The starting design is a nanobody modelled against a cupin 2 conserved barrel domain-containing protein from Sphaerobolus stellatus.

Target: MAEQSKDSSPGPLPRRVVTGNASDGTSKILYDDQGGNILNLESGGKFHSPWWTDSVPADCSTATYEDPTGHRDFFVSNKGSVATFVWVPPNAAVTIHTTKSMDYGLILEGEIKLELENGDKTVLKAGDLVIQRETNHAWYSRHLTQWVEIFFVLVASTNAVNDA

Starting nanobody: QVQLQESGGGLVQAGGSLRLSCAASRSISYLYSVNWYRQPPGMQRELVATIRQNGYLYYADSVKGRFTISRDRARNTVYLQMNSLKPEDTGVYYCNAAYAELLHYELTNYWGQGTQVTVSS

Structure prediction before any mutation:
């Protein structure tokens, strides 16, 4: 009984509401669902990417009306942006890494330690915002039983574009 | 650290069928996607088919209706069923897996060694 509840996935996927403008200029709701790309990880963690753009500035015309989450890379657009929820299981450690993006991360639930390659470290908790500017960093979960929920928006950096 | 081994290639007459297999060294249930690419003689490698963890399927226009990608989680294997083969389908077929680690923002791609498919007229 208790083991089954501790093994369960995080709560339900967030509601996704997407608005857009029709060709006649009328604003409307395009999607009201729990849609997006979901990736379940071997660690027990989960990613959920509800939206993607292929450019910054974003193209909000009817040419991009279709849900973009199908075929595209899950976490980084080389020229655009990605919105992603991440659920970090208890007692997780994520090895040092870098991405060619500027990442806006908001901790929604729990606490997680961020460590940079030079040894700088800090604990982030619900309500804290982290802005990762292509840094080489690692993550550590601080709690043996508590999940961490983070919302990220990753925006392609100039280094992503220059890697052509 | 995902090793992929393709098999099932060979020589086949036009109109025939082949089934390619891609055996993975880690559970395919946790891969983001498994993809088949092909490289025709003297040409660049091109994506043929994709199956994602959530079951989403993609096929190149040139193979739609003739090729089917599928997976068997128990055997840890992804298949490409190729029907109504044409000489234009000749090439080396590669299995590719995309894998994500927790909080890593980019997918890591792993490649098999390839298997030759030759379709004679």
């Amino acid at each position: 009984m208790a083991e089954q509840s501790k093994d369960s996935s995080p709560g339900p996927l967030p509601r996704r509401v997407v608005t857009g403008n029709a060709s006649d200029g009328t604003s409307k709701i395009l999607y009201d669902d729990q849609g997006g790309n979901i990736l379940n990880l071997e660690s027990g963690g989960k990613f959920h990417s509800p939206w993607w753009t292929d450019s910054v500035p974003a193209d909000c015309s009817t040419a991009t009306y279709e849900d973009p989450t199908g075929h595209r890379d899950f976490f980084v657009s080389n020229k655009g942006s990605v919105a992603t929820f991440v659920w970090v299981p208890p007692n997780a450690a994520v090895t040092i890494h870098t991405t060619k993006s500027m990442d806006y991360g908001l901790i929604l639930e729990g606490e997680i330690k961020l460590e940079l390659e030079n040894g700088d470290k800090t604990v982030l908790k619900a309500g804290d915002l982290v802005i990762q500017r292509e840094t080489n960093h690692a993550w550590y979960s601080r709690h043996l039983t508590q999940w961490v929920e983070i919302f990220f928006v990753l925006v392609a950096s100039t280094n992503a574009v220059n890697d052509a | 650290q995902v090793q992929l081994q393709e098999s099932g290639g060979g020589l086949v007459q036009a109109g025939g069928s082949l089934r390619l297999s891609c055996a993975a060294s880690r559970s395919i249930s946790y891969l983001y996607s498994v993809n088949w690419y092909r490289q025709p003689p003297g040409m660049q490698r091109e994506l043929v088919a994709t199956i994602r963890q959530n079951g989403y399927l993609y096929y190149a226009d040139s193979v739609k209706g003739r090729f089917t990608i599928s997976r068997d989680r128990a055997r840890n294997t992804v298949y490409l069923q190729m029907n109504s083969l044409k000489p234009e389908d000749t090439g080396v077929y590669y299995c590719n897996a995309a894998y994500a680690e927790l909080l890593h923002y980019e997918l890591t791609n792993y490649w098999g060694q390839g298997t030759q498919v030759t379709v004679s007229s």

Numbering is sequential along each chain, not by antibody convention. The binder's CDR3 loop sets Leu102, Leu103 and Tyr105 against hydrophobic target strands. CDR1 reaches the target's Glu42, and CDR2 meets its Gly70–Arg72 loop. All structures and binding effects here are computed, and only experiments could confirm them. Mutations always refer to the binder.

## Step 1: Tyr30 and Leu31

Problem: Binder Tyr30 rests against target Leu41 and Glu42, and Leu31 grazes target Leu39. What do Y30R and L31F do?

Solution: Computed binding goes down. Arg30 keeps only Glu42, and Phe31 adds nothing. Losing the ring's contact with Leu41 may be the cost.

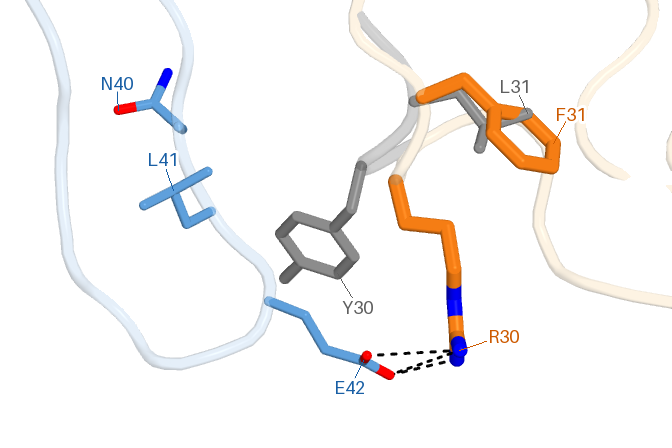
Y30R and L31F near Leu41 and Glu42, with old side chains gray, new ones orange and target residues blue. Here and below, any dashes link polar atoms that lie close in one sampled model; the text counts only contacts that most of the models share.

## Step 2: Tyr56 and Leu103

Problem: Tyr56 hydrogen-bonds to target His71, while Leu103 fills a pocket of target Val86, Val88, Val94, Trp139 and Phe152. How do Y56K and L103I fare?

Solution: They bring a predicted loss. Lys56 finds no stable partner, Ile103 retains only Val94 and Trp139, and binder His104 loses target His97. Isoleucine's earlier branching may fit poorly.

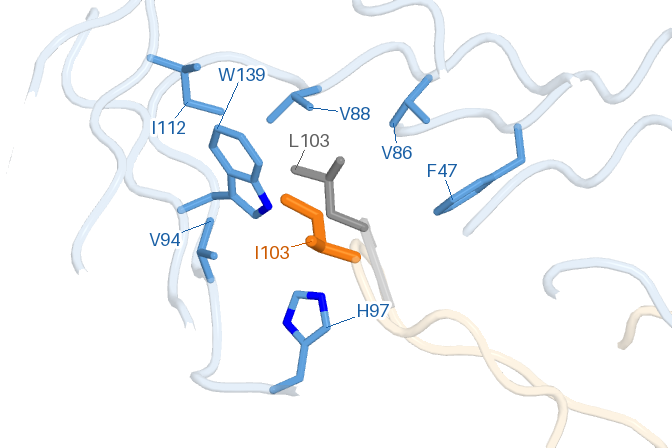
L103I among target Val86, Val94 and Trp139.

## Step 3: Tyr99 and Ala100

Problem: Tyr99 hydrogen-bonds to target Glu42, and Ala100 touches target Phe75. What follows from Y99R and A100V?

Solution: Computed binding holds steady. Arg99 forms a salt bridge with Glu42, and Val100 adds target Leu39 and Phe47. Extra contacts need not mean a predicted gain.

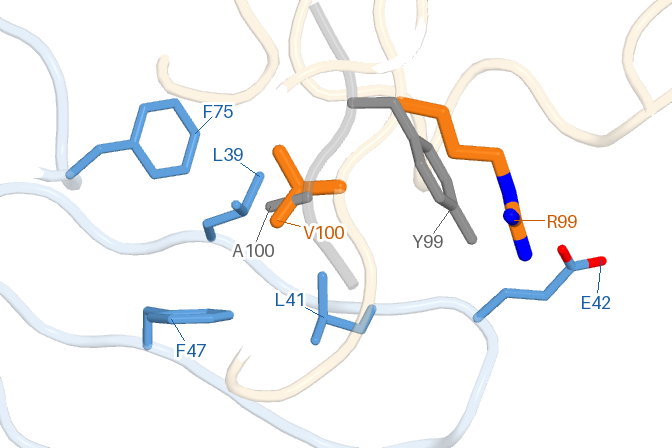
Y99R and A100V beside target Glu42, Phe47 and Phe75.

## Step 4: Ala100 and Leu107

Problem: Ala100 touches target Phe75, and Leu107 brushes target Asp73. What about A100V with L107V?

Solution: The prediction is about the same. Val100 again adds target Leu39 and Phe47, and Val107 meets Phe75. Both sites seem to tolerate valine.

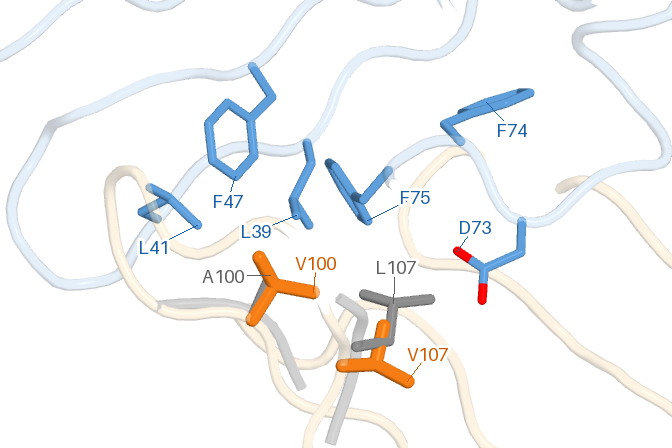
A100V and L107V near target Leu39 and Phe75.

## Step 5: His104 and Tyr105

Problem: His104 hydrogen-bonds to target Thr95 and His97; Tyr105 contacts target Phe75, Thr99, Phe152 and Leu154. What do H104R and Y105F change?

Solution: Computed binding goes up, and both mutations enter the best design so far. Arg104 still bonds to Thr95 and lies against His97. Phe105 trades Phe75 and Thr99 for target Phe47, Thr84 and Val86. Shedding the hydroxyl plausibly suits this oily surface, though either mutation could be responsible.

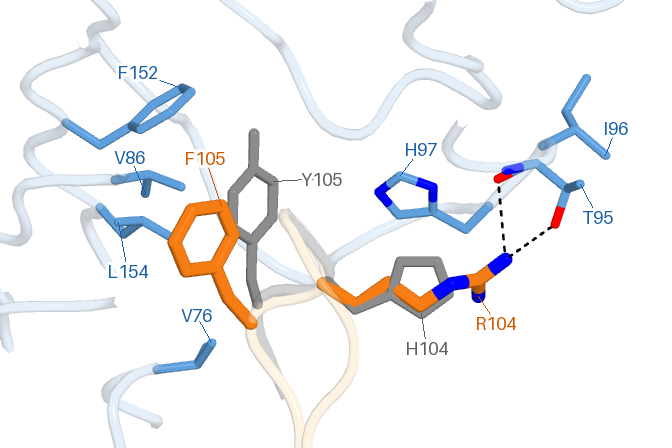
H104R and Y105F with target Thr95, His97 and Phe152.

## Step 6: Tyr32 and Leu107

Problem: Tyr32 now contacts target Leu39, Asp73 and Phe75 and bonds to the Arg72–Asp73 backbone; Leu107 touches target Phe74. How do Y32L and L107K compare?

Solution: Computed binding hardly moves. Leu32 gives up the hydrogen bonds but contacts Leu39, Phe74 and Phe75. A salt bridge from Lys107 to Asp73 may compensate.

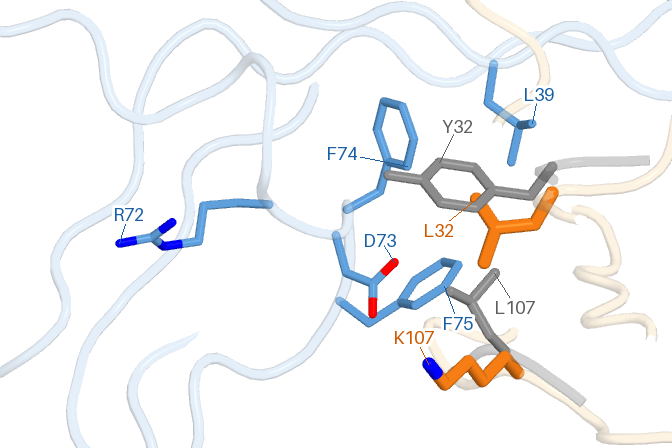
Y32L and L107K near target Asp73 and Phe75.

## Step 7: Leu103 and Arg104

Problem: Leu103 occupies the target's pocket, and Arg104 bonds to target Thr95. What happens with L103W and R104T?

Solution: The result is a predicted loss. Trp103 touches only target Ala93 and Val94, and Thr104 loses the hydrogen bonds. Tryptophan may be too bulky, and threonine too short.

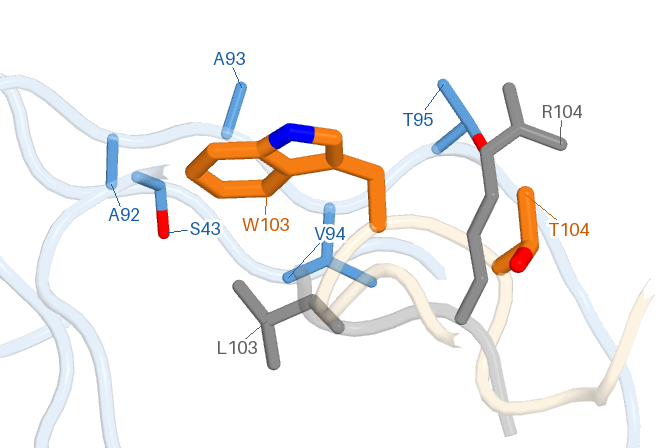
L103W and R104T near target Ala93 and Thr95, with the old binder overlaid on the new pose.

## Step 8: Gln53 and Leu102

Problem: Gln53 contacts target Leu39 and bonds to the Asn40 backbone; Leu102 meets target Leu41, Val88, Pro89 and Val94. What do Q53M and L102I do?

Solution: Computed binding goes down sharply. Met53 keeps only Leu39, while Ile102 leaves Val94 and spreads toward target Gly45–Phe47, Val86 and Trp87. Methionine's inability to replace glutamine's hydrogen bond may contribute, as may the shifted packing.

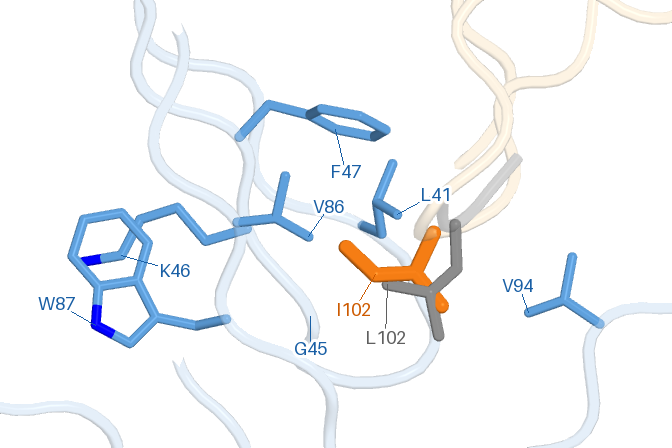
L102I among target Leu41, Phe47 and Val94.

## Step 9: Tyr30 and Leu103

Problem: Tyr30 lies against target Leu41 and Glu42, and Leu103 sits in the pocket. How does Y30R combine with L103W?

Solution: The predicted loss is large. Arg30 again drops Leu41. Trp103 enters the pocket this time, reaching target Ile112 and Ile150, but binder Leu102 loses target Val88 and Pro89. The larger ring may displace its neighbor.

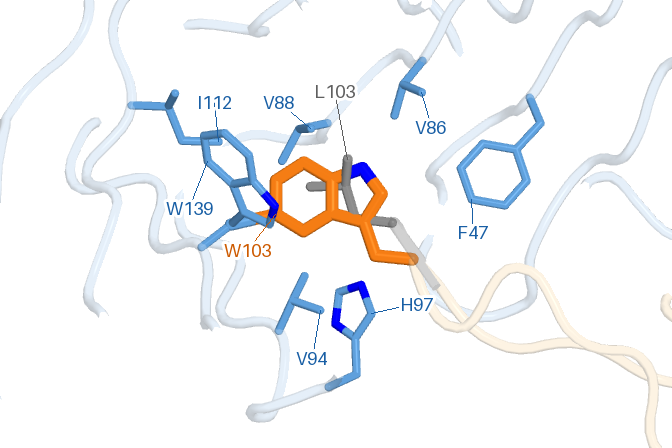
L103W among target Val88, Ile112 and Trp139.

## Step 10: Tyr56 and Leu103

Problem: Tyr56 now touches target Gly70, and Leu103 fills the pocket. What comes of Y56T with L103I?

Solution: Computed binding goes down. Thr56 has no lasting target contact, and Ile103 misses target Val88. As in step 2, a lost aromatic contact and altered pocket fit are both plausible causes.

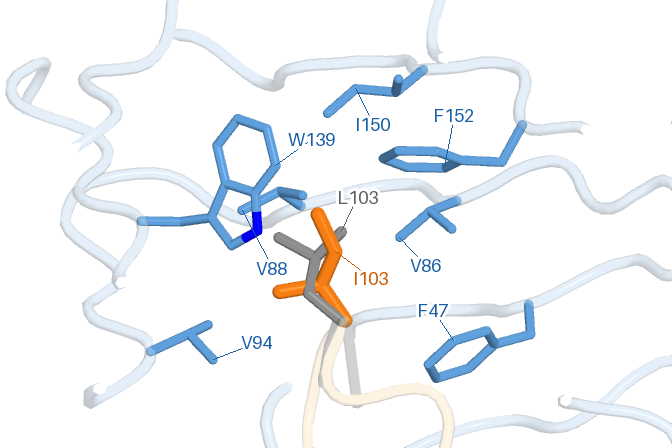
L103I beside target Val88, Trp139 and Phe152.

## Step 11: Leu102 and Phe105

Problem: Leu102 spans target Leu41 to Val94, and Phe105 covers a patch including target Thr84, Val86 and Phe152. What about L102V and F105H?

Solution: A predicted loss follows. Val102 no longer reaches Val94, and His105 leaves those patch residues. Smaller or more polar side chains probably cover this hydrophobic surface less well.

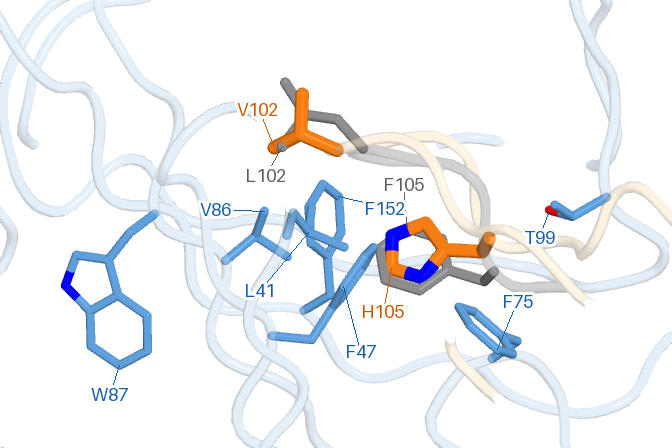
L102V and F105H near target Leu41, Val86 and Phe152.

## Step 12: Tyr99 and Ala100

Problem: Tyr99 bonds to target Glu42, while Ala100 now skims target Leu39, Leu41 and Phe47. What do Y99E and A100V yield?

Solution: Computed binding is essentially unchanged. Glu99 has no persistent partner, and Val100 contacts target Leu39, Phe47 and Phe75. Together with step 3, this suggests that position 99 contributes little.

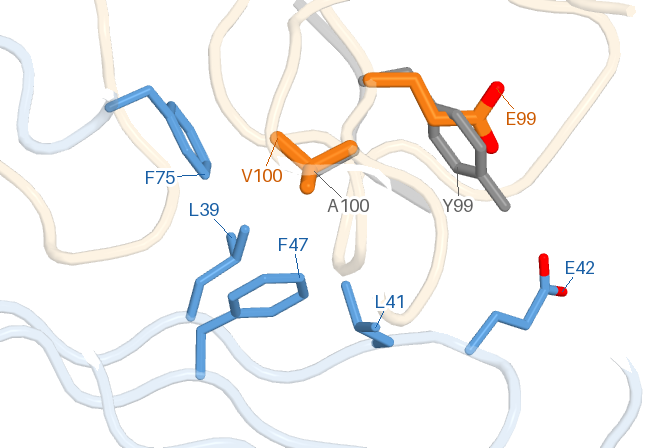
Y99E and A100V near target Glu42 and Phe47.

## Step 13: Arg26 and Arg52

Problem: Arg26 forms a salt bridge with target Glu42. Arg52 forms one with target Asp73 and bonds to the backbone of Gly70 and Arg72. How do R26N and R52F fare?

Solution: They give a predicted gain, and both join the best design so far. Asn26 hydrogen-bonds to Glu42, and Phe52 lies against Arg72. An aromatic face can suit arginine, and exposed salt bridges are often worth little, but the mutations' separate effects are unknown.

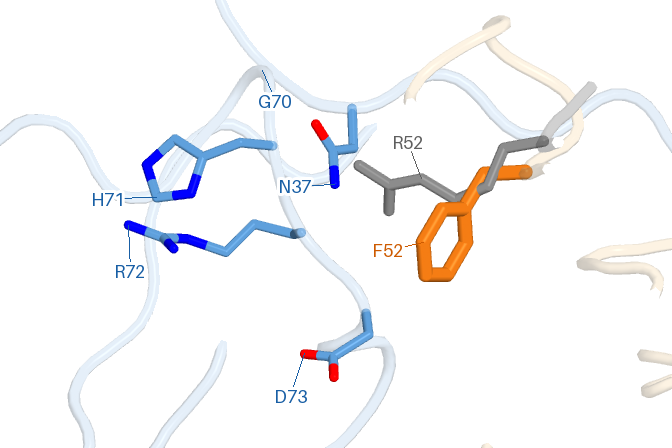
R52F beside target Arg72 and Asp73.

## Step 14: Phe52 and Asn54

Problem: Phe52 rests on target Arg72, and Asn54 grazes target Asn37. What follows from F52M and N54K?

Solution: Computed binding goes down. Met52 moves to target Gly70, and Lys54 bonds to the target's Gly36 backbone. That bond apparently cannot replace the contact with Arg72.

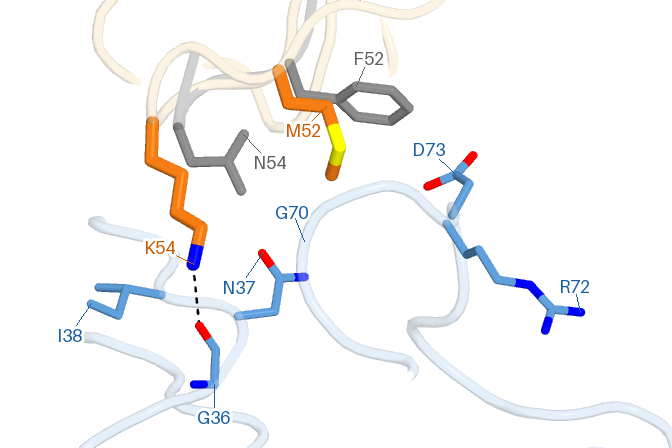
F52M and N54K near target Gly36, Gly70 and Arg72.

## Step 15: Leu103 and Leu107

Problem: Leu103 fills the pocket, and Leu107 now touches target Phe75. What do L103Y and L107Y do?

Solution: They bring a large predicted loss. Tyr103 lies outside along target Ala92–Thr95, and Tyr107 bonds to target Asp73. Leaving the pocket, which may suit a polar ring poorly, is the likelier cause.

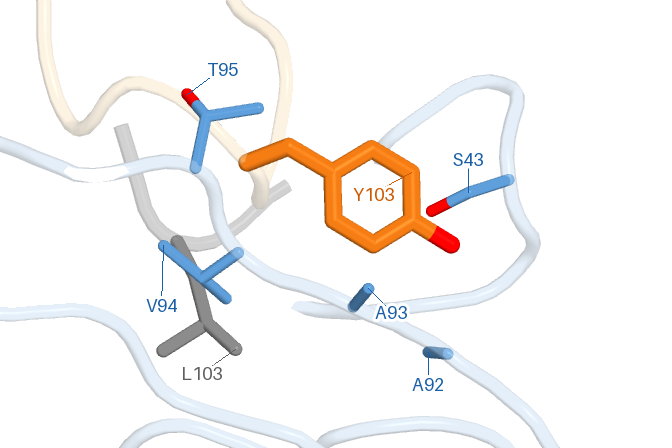
L103Y near target Ala92–Thr95, with the old binder overlaid on the new pose.

## Step 16: Ala100 and Leu107

Problem: Ala100 and Leu107 both touch target Phe75. How do A100Q and L107F compare?

Solution: Computed binding goes down. Gln100 moves against target Leu39, Leu41 and Phe47, Phe107 adds target Asp73, and binder Tyr32 loses Phe75. Crowding, or an amide among oily residues, could explain it.

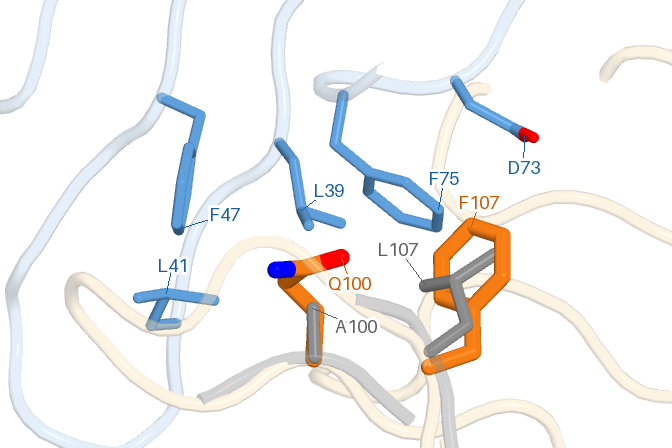
A100Q and L107F near target Leu41, Asp73 and Phe75.

## Step 17: Phe52 and Phe105

Problem: Phe52 meets target Arg72, and Phe105 covers its hydrophobic patch. What happens with F52Y and F105L?

Solution: The outcome is a predicted loss. Tyr52 shifts to target Asp73, and Leu105 loses target Thr84 and Val86. Phenylalanine may fit better at either site or both.

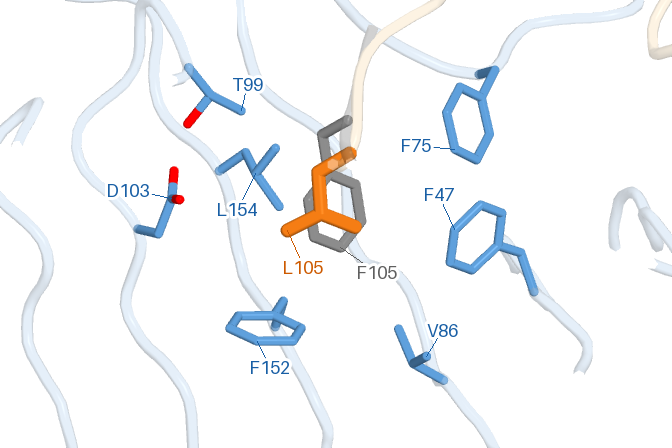
F105L among target Phe47, Val86 and Phe152.

## What the target favors

The best design overall carries H104R and Y105F from step 5, and R26N and R52F from step 13. Its predicted binding is far better than the start's, with a confidently modelled interface.

Final nanobody: QVQLQESGGGLVQAGGSLRLSCAASNSISYLYSVNWYRQPPGMQRELVATIFQNGYLYYADSVKGRFTISRDRARNTVYLQMNSLKPEDTGVYYCNAAYAELLRFELTNYWGQGTQVTVSS

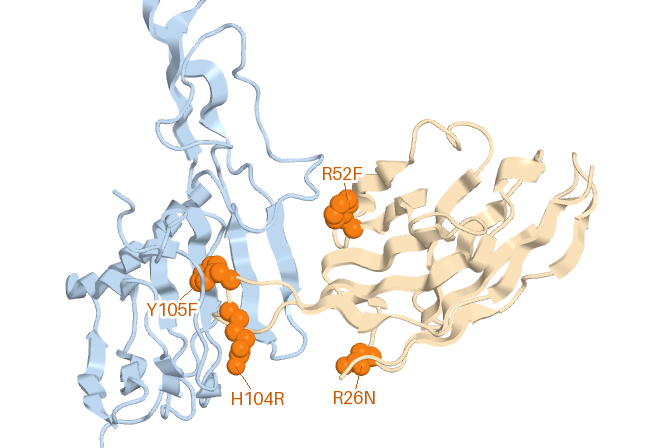
The final complex, with the target pale blue, the binder pale orange and changed side chains as orange spheres.

Because mutations come in pairs, preferences at single positions are inferences. The predictions favor a closely fitted hydrophobic CDR3: Leu102 near target Val88 and Val94, Leu103 in the Trp139 pocket, and Phe105 against target Val86 and Phe152. Around this core, they favor Arg104 bonding to target Thr95, Phe52 against Arg72, Gln53 bonding to Asn40, and Asn26 bonding to Glu42, with tyrosines kept at binder positions 30 and 56.

Binder positions 32 and 99 appear more forgiving, 100 accepts alanine or valine, and 107 tolerates valine or lysine. The predictions argue against aromatic rings at 103, isoleucine or valine in place of the core leucines, histidine or leucine at 105, and counting on extra salt bridges to improve the design.